# Side-chain replacements in a minibinder against a DUF4351 protein

A tryptophan sits in a loop just beyond a largely hydrophobic strand of the target, a DUF4351 domain-containing protein from Oscillatoriales. A 66-residue minibinder was varied against this protein, each mutant being made from, and compared with, the best design so far. All structures and effects on binding were computed by a predictive model, and none was measured.

Target sequence: MGRFSSSLAYRRGFQPSHIFLVIRLWEQDPNLLLSVPGLLPFATLSQTNSPRTLLEQIANRIATIEEPNQQADLLACTQVLAGLRFEKNLIRQLFRSETMRESVIYQEIREDGLLEGRQREAISFVTRQLTRRVGAIAPIIQEQIQTLSVEELENLGEALLDFSELTDLENWLNQR

Starting binder: MNLFGPFNNSEEARRRARRLLANGGIRQLAIARRLLARIGIDLTLRDDGSLVVRSDKFTITLEPRR

Predicted complex (target, then binder):
């Protein structure tokens, strides 16, 4: 863990163009993370005795970001990372902002989550119907089904009504 | 398309990364990776469970708790 003296940084007005750090979050004072805009979402993971105060500090620092799209995206990312650690109600209290709704990234993540949920429901439904019609499904074939899109799963859900044996499923998967 | 699959590390690496996270998991890290990439920040999970945060201005390694 080498350390340059302030006299080295002083000598020629030199400022490093790139910062390299190794951080243990459970030991890290949030102040370093709060000082660099790109690191603000990660401050949610630092050591704190006061989650509310930490989250308020992070939100206040994000509010100073001049570019509105960058501000909205950092706020959205901060809410997602905070959710890994803190209660949903606390996050809603501190980050309830129209800026969050305006984040293109947040809207994309929400849409991806809805699609993922639809896929899981379709997989569960189709798997139950297939098992009833053609019996136990080998793990390799189950993995193929889990990779299907919602549209493909809906098509399989219609086709399986005509299945009577496992080879019907195998043929359908090979043709799709 | 696997929306959360950029963290294709071994199960051991995933278990070590969970020690970094109190309430979340690898899936939520994958969501965060997508968000950070749009603002120019690359998030990589290493096999030892460390998270590497990289931009054009910094590289920070976040070590997992032992």
């Amino acid at each position: 863990m080498g350390r340059f003296s302030s006299s080295l940084a002083y000598r020629r007005g030199f400022q490093p163009s790139h910062i390299f750090l190794v951080i243990r979050l459970w030991e890290q004072d949030p102040n370093l993370l709060l000082s660099v805009p790109g690191l603000l979402p990660f401050a949610t993971l630092s050591q704190t005795n006061s989650p509310r105060t930490l989250l308020e500090q992070i939100a206040n620092r994000i509010a100073t970001i001049e570019e509105p799209n960058q501000q909205a995206d950092l706020l959205a990312c901060t809410q997602v990372l905070a959710g890994l650690r803190f209660e949903k109600n606390l996050i809603r209290q501190l980050f309830r902002s129209e800026t969050m709704r305006e984040s293109v990234i947040y809207q994309e993540i929400r849409e991806d989550g809805l699609l993922e949920g639809r896929q899981r429901e379709a997989i569960s439904f189709v798997t139950r119907q297939l098992t009833r019609r053609v019996g136990a499904i080998a793990p390799i074939i189950q993995e193929q089904i889990q990779t299907l899109s919602v549209e493909e799963l809906e098509n399989l859900g219609e086709a399986l009504l005509d299945f009577s044996e496992l080879t019907d499923l195998e043929n359908w998967l090979n043709q799709r | 398309m696997n929306l959360f699959g950029p963290f294709n590390n071994s199960e051991e690496a995933r278990r070590r990364a969970r020690r970094l996270l109190a309430n979340g998991g690898i899936r939520q890290l994958a969501i965060a990776r997508r968000l950070l990439a749009r603002i120019g920040i690359d998030l990589t999970l290493r096999d030892d469970g460390s998270l590497v945060v990289r931009s054009d201005k910094f590289t920070i390694t976040l070590e997992p708790r032992r």

Replacements always refer to the binder, and residues of its partner are marked as the target's. The starting design had no reliably modelled binding position.

## 1. Position 31

The first mutant carried p.Ile31Thr in the second helix, where no contacts could yet be assigned. It was predicted to be binding-neutral and was not kept. The smaller, more polar threonine left the binder's placement uncertain, so little was learned about this position.

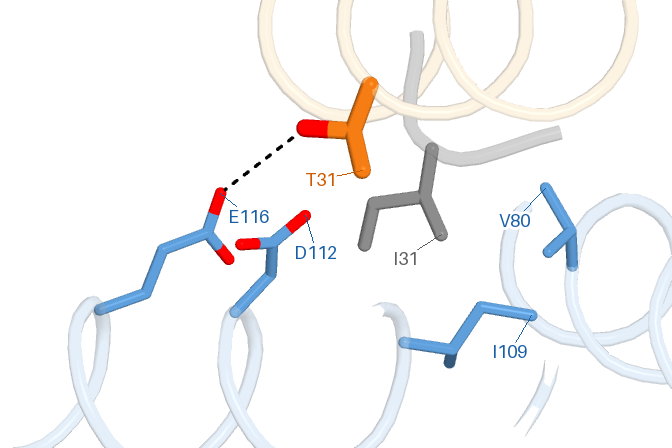
Binder p.Ile31Thr with target Val80 and Ile109, the old side chain in gray, the new in orange and target residues in blue. Dashes in these pictures mark polar contacts in a single prediction; the discussion ignores those that don't recur across predictions.

## 2. Positions 23, 28, 57 and 60

This mutant combined p.Asn23Tyr and p.Gln28Asn in the second helix, p.Lys57Val in a loop and p.Ile60Tyr in the third strand, all without established contacts. The result was probably a worse binder. It too lacked a dependable pose, leaving no contacts to explain the decline.

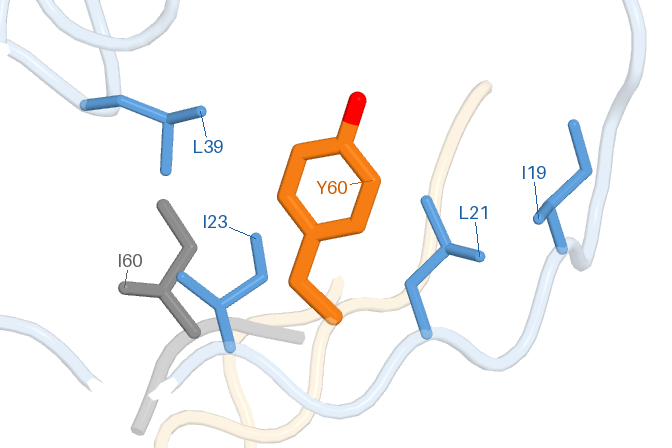
Binder p.Ile60Tyr with target Ile19, Leu21, Ile23 and Leu39.

## 3. Position 3

The replacement p.Leu3Asp introduced a negative charge into the N-terminal loop, where leucine had no known partner. The model suggested that affinity stayed about where it was. The pose remained unresolved, and the starting design was retained.

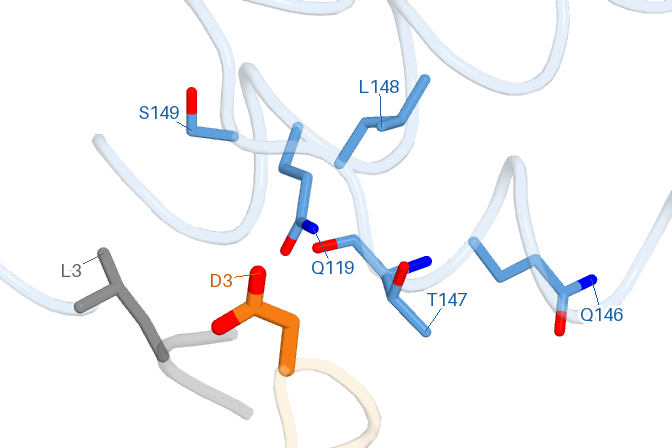
Binder p.Leu3Asp with target Gln119, Gln146 and Leu148.

## 4. Positions 5, 28, 57 and 61

Next came p.Gly5Ile, p.Gln28Arg, p.Lys57Asp and p.Thr61Ile, again at positions without assignable contacts. This variant was expected to bind more tightly and became the best design so far.

A credible complex emerged. Arg28 lay against target Val80, Gly83 and Leu84 and hydrogen-bonded to the Val80 backbone. Asp57 paired backbone to backbone with target Ile19, and Ile61 did so with target Leu21 and Ile23 while covering Phe20 and Val22. Ile5 made no lasting contact. Strand pairing beside a helical anchor plausibly settled the binder, although no replacement could be credited alone.

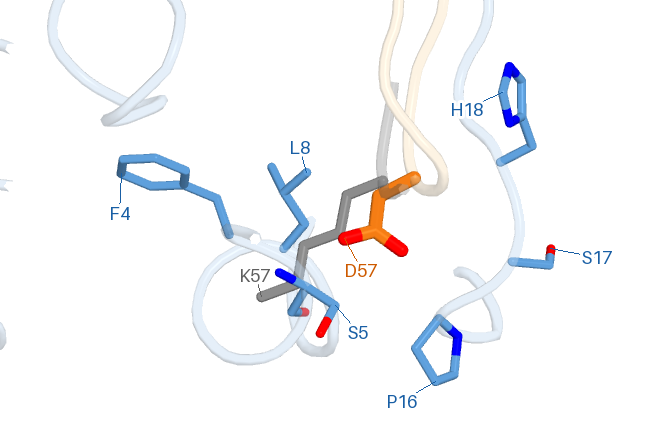
Binder p.Lys57Asp with target Pro16, Ser17 and His18.

## 5. Positions 4, 43, 51 and 55

The replacements were p.Phe4Ala, p.Leu43Val, p.Leu51Tyr and p.Ser55Val. Phe4 had rested on target Leu84 and Leu43 on target Phe42, while Leu51 and Ser55 grazed target Leu45 and His18, respectively. The computed effect was strongly detrimental, and the pose became unreliable. Shortening Phe4 and Leu43 may have removed needed hydrophobic packing.

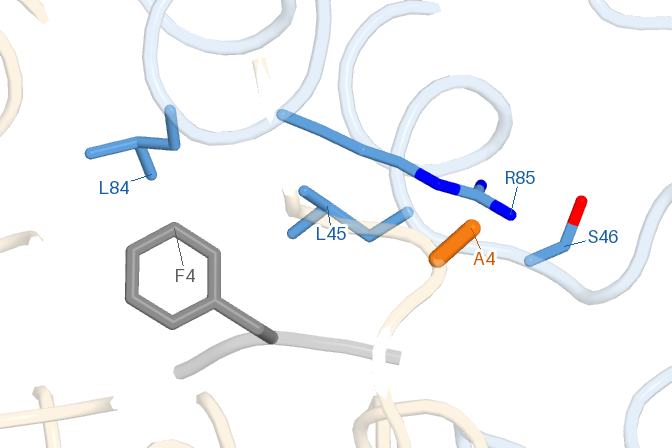
Binder p.Phe4Ala with target Leu45, Leu84 and Arg85.

## 6. Positions 2, 7, 64 and 65

This mutant carried p.Asn2Pro, p.Phe7Tyr, p.Pro64Val and p.Arg65Ala, all in loops. Asn2 and Phe7 had no steady partners, whereas Pro64 brushed target Trp26 and Arg65 lay against it. The mutant was predicted to outbind the best design so far and succeeded it.

Pro2 and Tyr7 stayed clear, Val64 lightly touched target Leu25 and Trp26, and Ala65 kept the tryptophan contact. The binder shifted, bringing Leu51 onto target Phe42, which may have mattered more than the modest local changes.

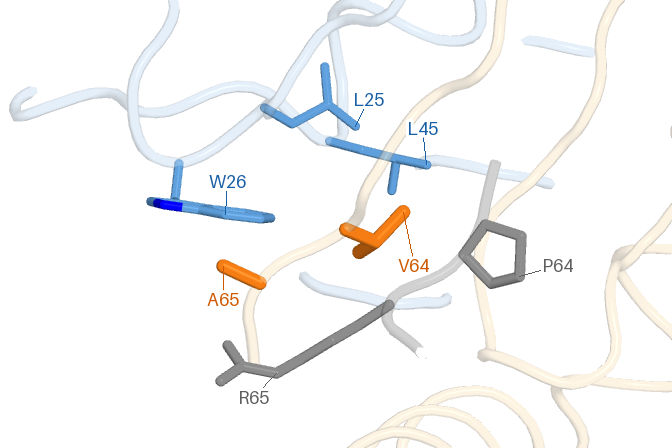
Binder p.Arg65Ala and p.Pro64Val with target Leu25, Trp26 and Leu45.

## 7. Positions 35, 36, 39 and 51

Here p.Leu35Ile, p.Leu36Ile and p.Ile39Ser in the second helix joined p.Leu51Tyr. Leu35 had contacted target Asp73, Ala76, Cys77 and Ile105; Leu36, target Phe42 and Cys77; Ile39, target Gln70 and Leu74; and Leu51, target Phe42. The set was a large predicted loss, with no trustworthy pose. Isoleucine branches nearer the backbone than leucine, and serine offers little nonpolar surface, so the helix may no longer have fitted.

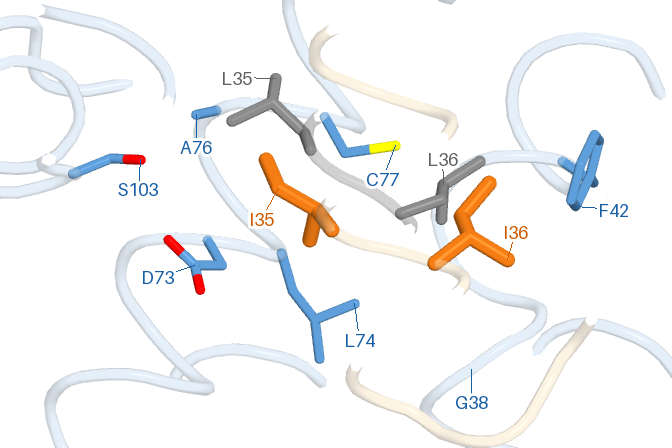
Binder p.Leu35Ile and p.Leu36Ile with target Phe42, Asp73, Ala76 and Cys77.

## 8. Position 58

The replacement p.Phe58Tyr added a hydroxyl to a third-strand ring that had touched target Ile19 and Leu39. This probably made a better binder, and it was carried forward.

Tyr58 kept target Ile19, exchanged Leu39 for Val36 and formed a backbone hydrogen bond to His18. Elsewhere, Ile26 reached target Val126 and Arg66 reached target Trp26. The more polar ring may have seated the strand better, although the hydroxyl had no evident partner.

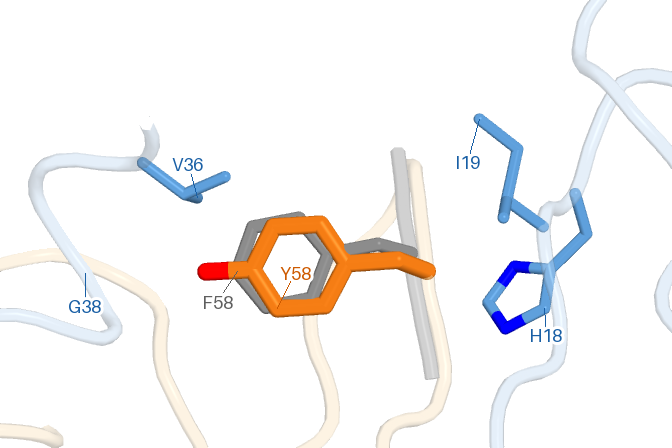
Binder p.Phe58Tyr with target His18, Ile19 and Val36.

## 9. Positions 29, 35, 58 and 62

This mutant combined p.Leu29Pro, p.Leu35Phe, p.Tyr58Thr and p.Leu62Val. Leu29 had met target Phe125; Leu35, target Ala76, Cys77 and Ile105; Tyr58, target His18, Ile19 and Val36; and Leu62, target Ile23, Leu25 and Phe42. Modelled affinity fell sharply, and the binder could no longer be placed. Proline may have disrupted the helix, while smaller side chains on the strand perhaps left gaps.

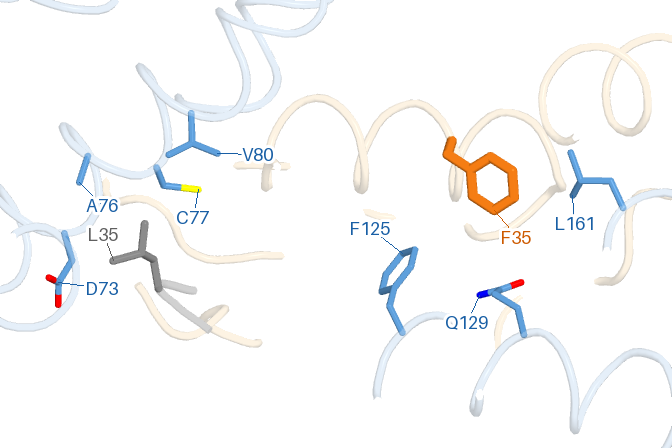
Binder p.Leu35Phe with target Asp73, Ala76, Cys77 and Val80.

## 10. Positions 28, 33, 65 and 66

The replacements were p.Arg28Tyr, p.Arg33Gln, p.Ala65Gln and p.Arg66Gln. Arg28 had hydrogen-bonded to the target's Val80 backbone, Arg33 lay near the like-charged target Arg128, Ala65 grazed target Trp26 and Arg66 rested on it. The variant was expected to bind far less tightly.

Tyr28 preserved the packing around target Val80 without the hydrogen bond, Gln33 brushed target Phe125, Gln65 still grazed Trp26 and Gln66 disengaged. Arg34 also lost its salt bridge to target Glu108. These losses apparently outweighed any relief of charge repulsion.

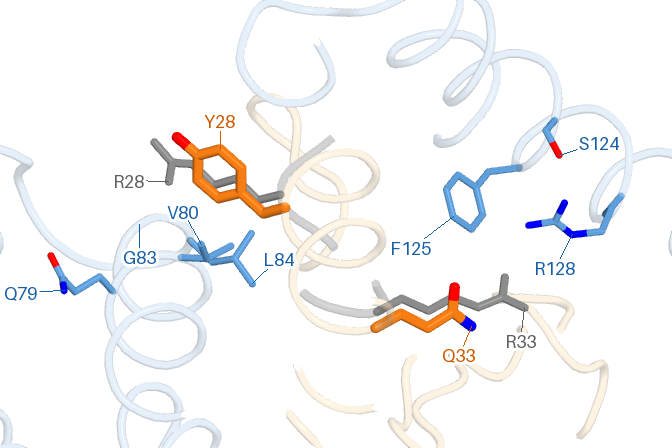
Binder p.Arg28Tyr and p.Arg33Gln with target Val80, Leu84, Phe125 and Arg128.

## 11. Positions 25, 32, 47 and 64

This mutant carried p.Gly25Asn, p.Ala32Glu, p.Asp47Ala and p.Val64Ala. Gly25 had skimmed target Leu84, Ala32 sat on target Leu81, Asp47 had a backbone hydrogen bond to target Arg133, and Val64 contacted target Leu25. The predicted effect was highly unfavorable, and no reliable pose remained. Forcing a charged glutamate against leucine was one plausible cause.

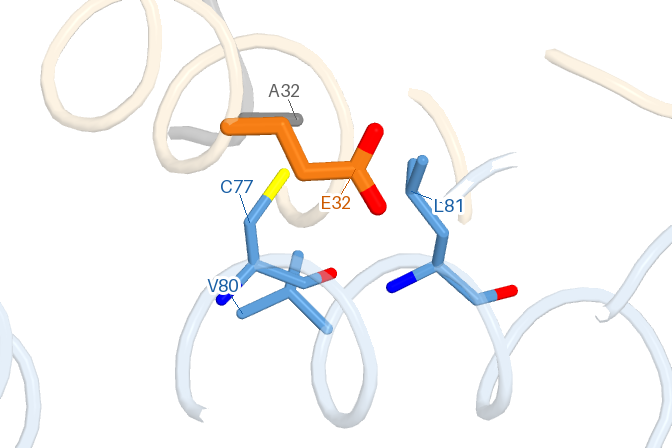
Binder p.Ala32Glu with target Cys77, Val80 and Leu81.

## 12. Positions 4, 14, 35 and 53

Here p.Phe4Glu, p.Arg14Tyr, p.Leu35Phe and p.Val53Ile were combined. Phe4 had brushed target Arg132, Arg14 formed a salt bridge with target Asp162, Leu35 occupied its site at target Ala76 and Cys77, and Val53 touched target Leu39 and Phe42. The mutant was predicted to underperform badly, and its placement was uncertain. Every mutant altering Leu35 had now lost the pose, suggesting a shape-sensitive site, though that replacement was never isolated.

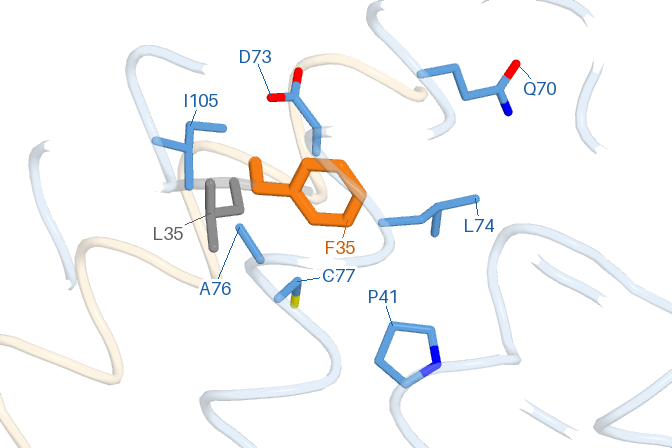
Binder p.Leu35Phe with target Ala76, Cys77 and Ile105.

## 13. Positions 33, 46, 62 and 63

The replacements were p.Arg33Lys, p.Arg46Ser, p.Leu62Ile and p.Glu63Asp. Arg33 and Arg46 had lain near target Arg128 and Arg132, respectively, and Leu62 against target Ile23, Leu25 and Phe42. Glu63 spanned target Val22, Arg24 and Trp26, forming a salt bridge with Arg24. Together they were a major computed loss.

Lys33 and Ser46 made no steady contact, while Ile62 kept leucine's partners. Asp63 retained the backbone pairing but lost target Val22 and the salt bridge, possibly contributing to the decline.

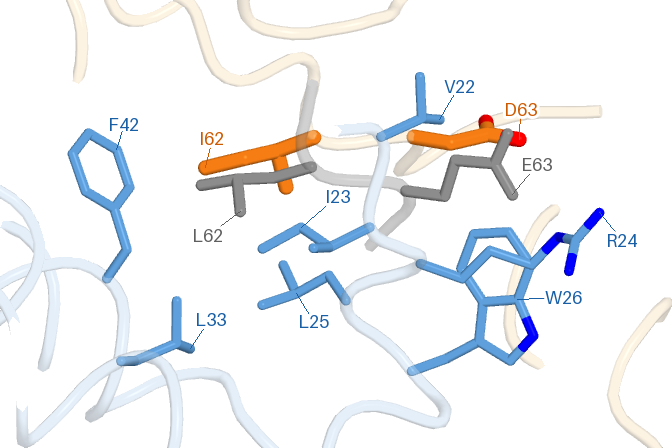
Binder p.Glu63Asp and p.Leu62Ile with target Ile23, Arg24, Trp26 and Phe42.

## 14. Position 45

The replacement p.Leu45Asn altered a first-strand residue that had packed against target Phe125 and Gln129, with a backbone hydrogen bond to the latter. It probably gave a worse binder. Asn45 found no stable partner, and the binder shifted, separating Arg14 from target Asp162. A polar amide presumably suited the aromatic neighbor less well than leucine.

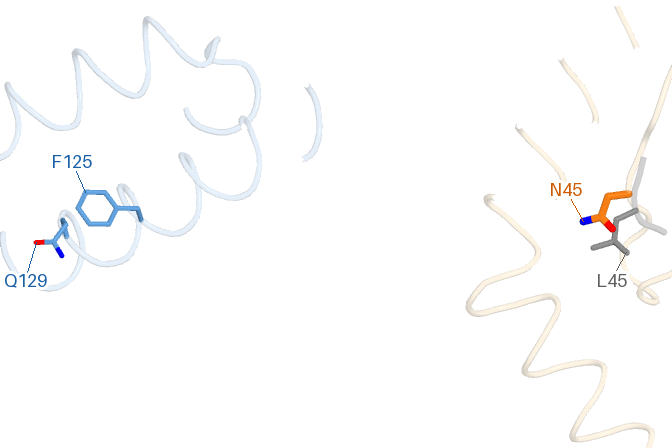
Binder p.Leu45Asn with target Phe125 and Gln129.

## 15. Positions 31, 38, 43 and 57

This mutant combined p.Ile31Ser, p.Arg38Lys, p.Leu43Val and p.Asp57Lys. Ile31 had contacted target Val80 and Ile109, Arg38 formed a salt bridge with target Asp73, Leu43 touched target Phe42, and Asp57 paired with the target's Ile19 backbone. The model suggested much lower affinity and gave no dependable pose. Reduced hydrophobic packing at positions 31 and 43 may have contributed, as may the charge reversal at 57.

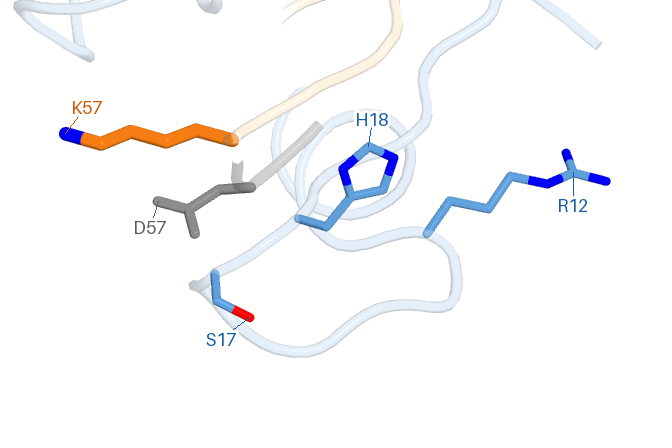
Binder p.Asp57Lys with target Arg12, Ser17 and His18.

## 16. Positions 6, 13, 16 and 60

The replacements were p.Pro6Asn, p.Ala13Gln and p.Arg16Met, at positions without steady contacts, and p.Ile60Val, where isoleucine touched target Leu21, Ile23 and Leu39. The variant was expected to bind more tightly and became the best design so far.

In a shifted pose, Gln13 met target Trp26 and Gln47 and hydrogen-bonded to the target's Leu45 backbone, while Met16 lay on target Leu45 and Arg85. Arg19 and Leu20 reached target Leu84. Asn6 stayed free, and Val60 gave up target Leu21. The first helix's new contacts apparently outweighed those lost at target Val126, Leu161 and Asp162.

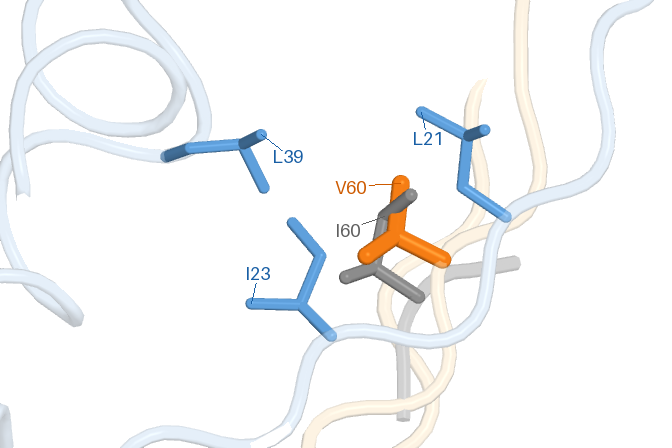
Binder p.Ile60Val with target Leu21, Ile23 and Leu39.

## 17. Position 63

Here p.Glu63Asp was tested alone, glutamate having contacted target Val22, Arg24 and Trp26. The predicted effect was detrimental. Asp63 kept its backbone bonds to target Ile23 and Leu25 but lost Val22, Trp26 and the salt bridge to Arg24; contacts of binder Gln13 and Leu20 also lapsed. With the charge unchanged, the shorter reach was the likely cause.

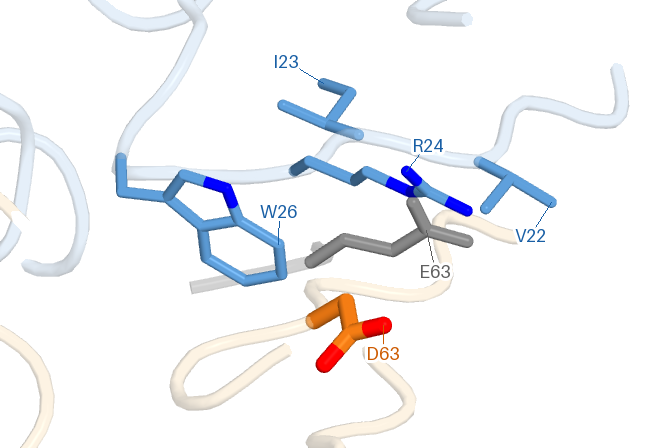
Binder p.Glu63Asp with target Val22, Arg24 and Trp26.

## 18. Positions 13, 28, 61 and 64

This mutant carried p.Gln13Ala, p.Arg28Gln, p.Ile61Thr and p.Val64Pro. Gln13 and Arg28 had hydrogen-bonded to the backbones of target Leu45 and Val80, respectively; Ile61 covered target Phe20 and Val22; and Val64 grazed target Leu25 and Trp26. It was predicted to fall far short of the best design so far.

The pose shifted: Ala13 disengaged, Gln28 lacked the hydrogen bond, Thr61 lost target Phe20 and Pro64 only brushed target Trp26. These returns to the starting residues probably loosened several anchors together.

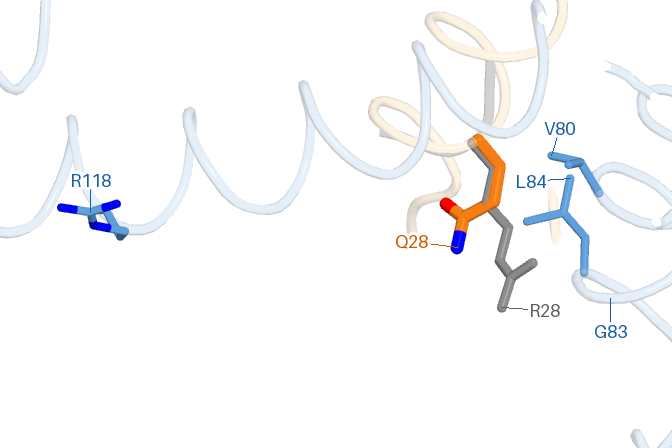
Binder p.Arg28Gln with target Val80, Gly83 and Leu84.

## What the predictions favored

The best design overall was mutant 16, which also inherited the replacements of mutants 4, 6 and 8. Its interface was modelled with confidence, and its predicted binding far exceeded that of the start.

Final binder: MPLFINYNNSEEQRRMARRLLANGGIRRLAIARRLLARIGIDLTLRDDGSLVVRSDDYTVILEVAR

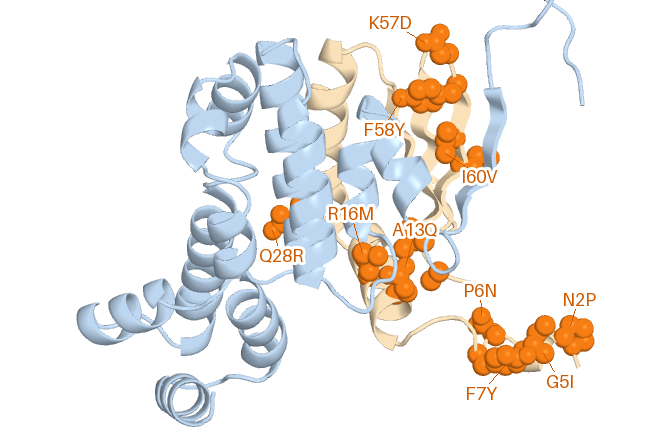
The final complex, with the target in pale blue, the binder in pale orange and side chains differing from the start as orange spheres.

The predictions favored a binder strand paired with the target's backbone from Ile19 to Leu25, carrying tyrosine at 58, aliphatic side chains at 60 to 62 and a glutamate at 63 long enough to reach target Arg24. Only the preferences at 58 and 63 were isolated by single replacements; the rest were inferred from contacts and combined changes.

Against the target's helices, the favored surface was hydrophobic: Ile31, a small Ala32, Leu35, Leu36 and Ile39, with Leu43, Leu51 and Val53 around target Phe42. Long side chains bordered it, with Arg28 reaching the target's Val80 backbone, Arg34 pairing with target Glu108, and Gln13 and Met16 engaging target Leu45. The predictions argued against shortening these anchors, reshaping Leu35, putting proline in the second helix, or placing polar or charged groups where the target presented nonpolar surface.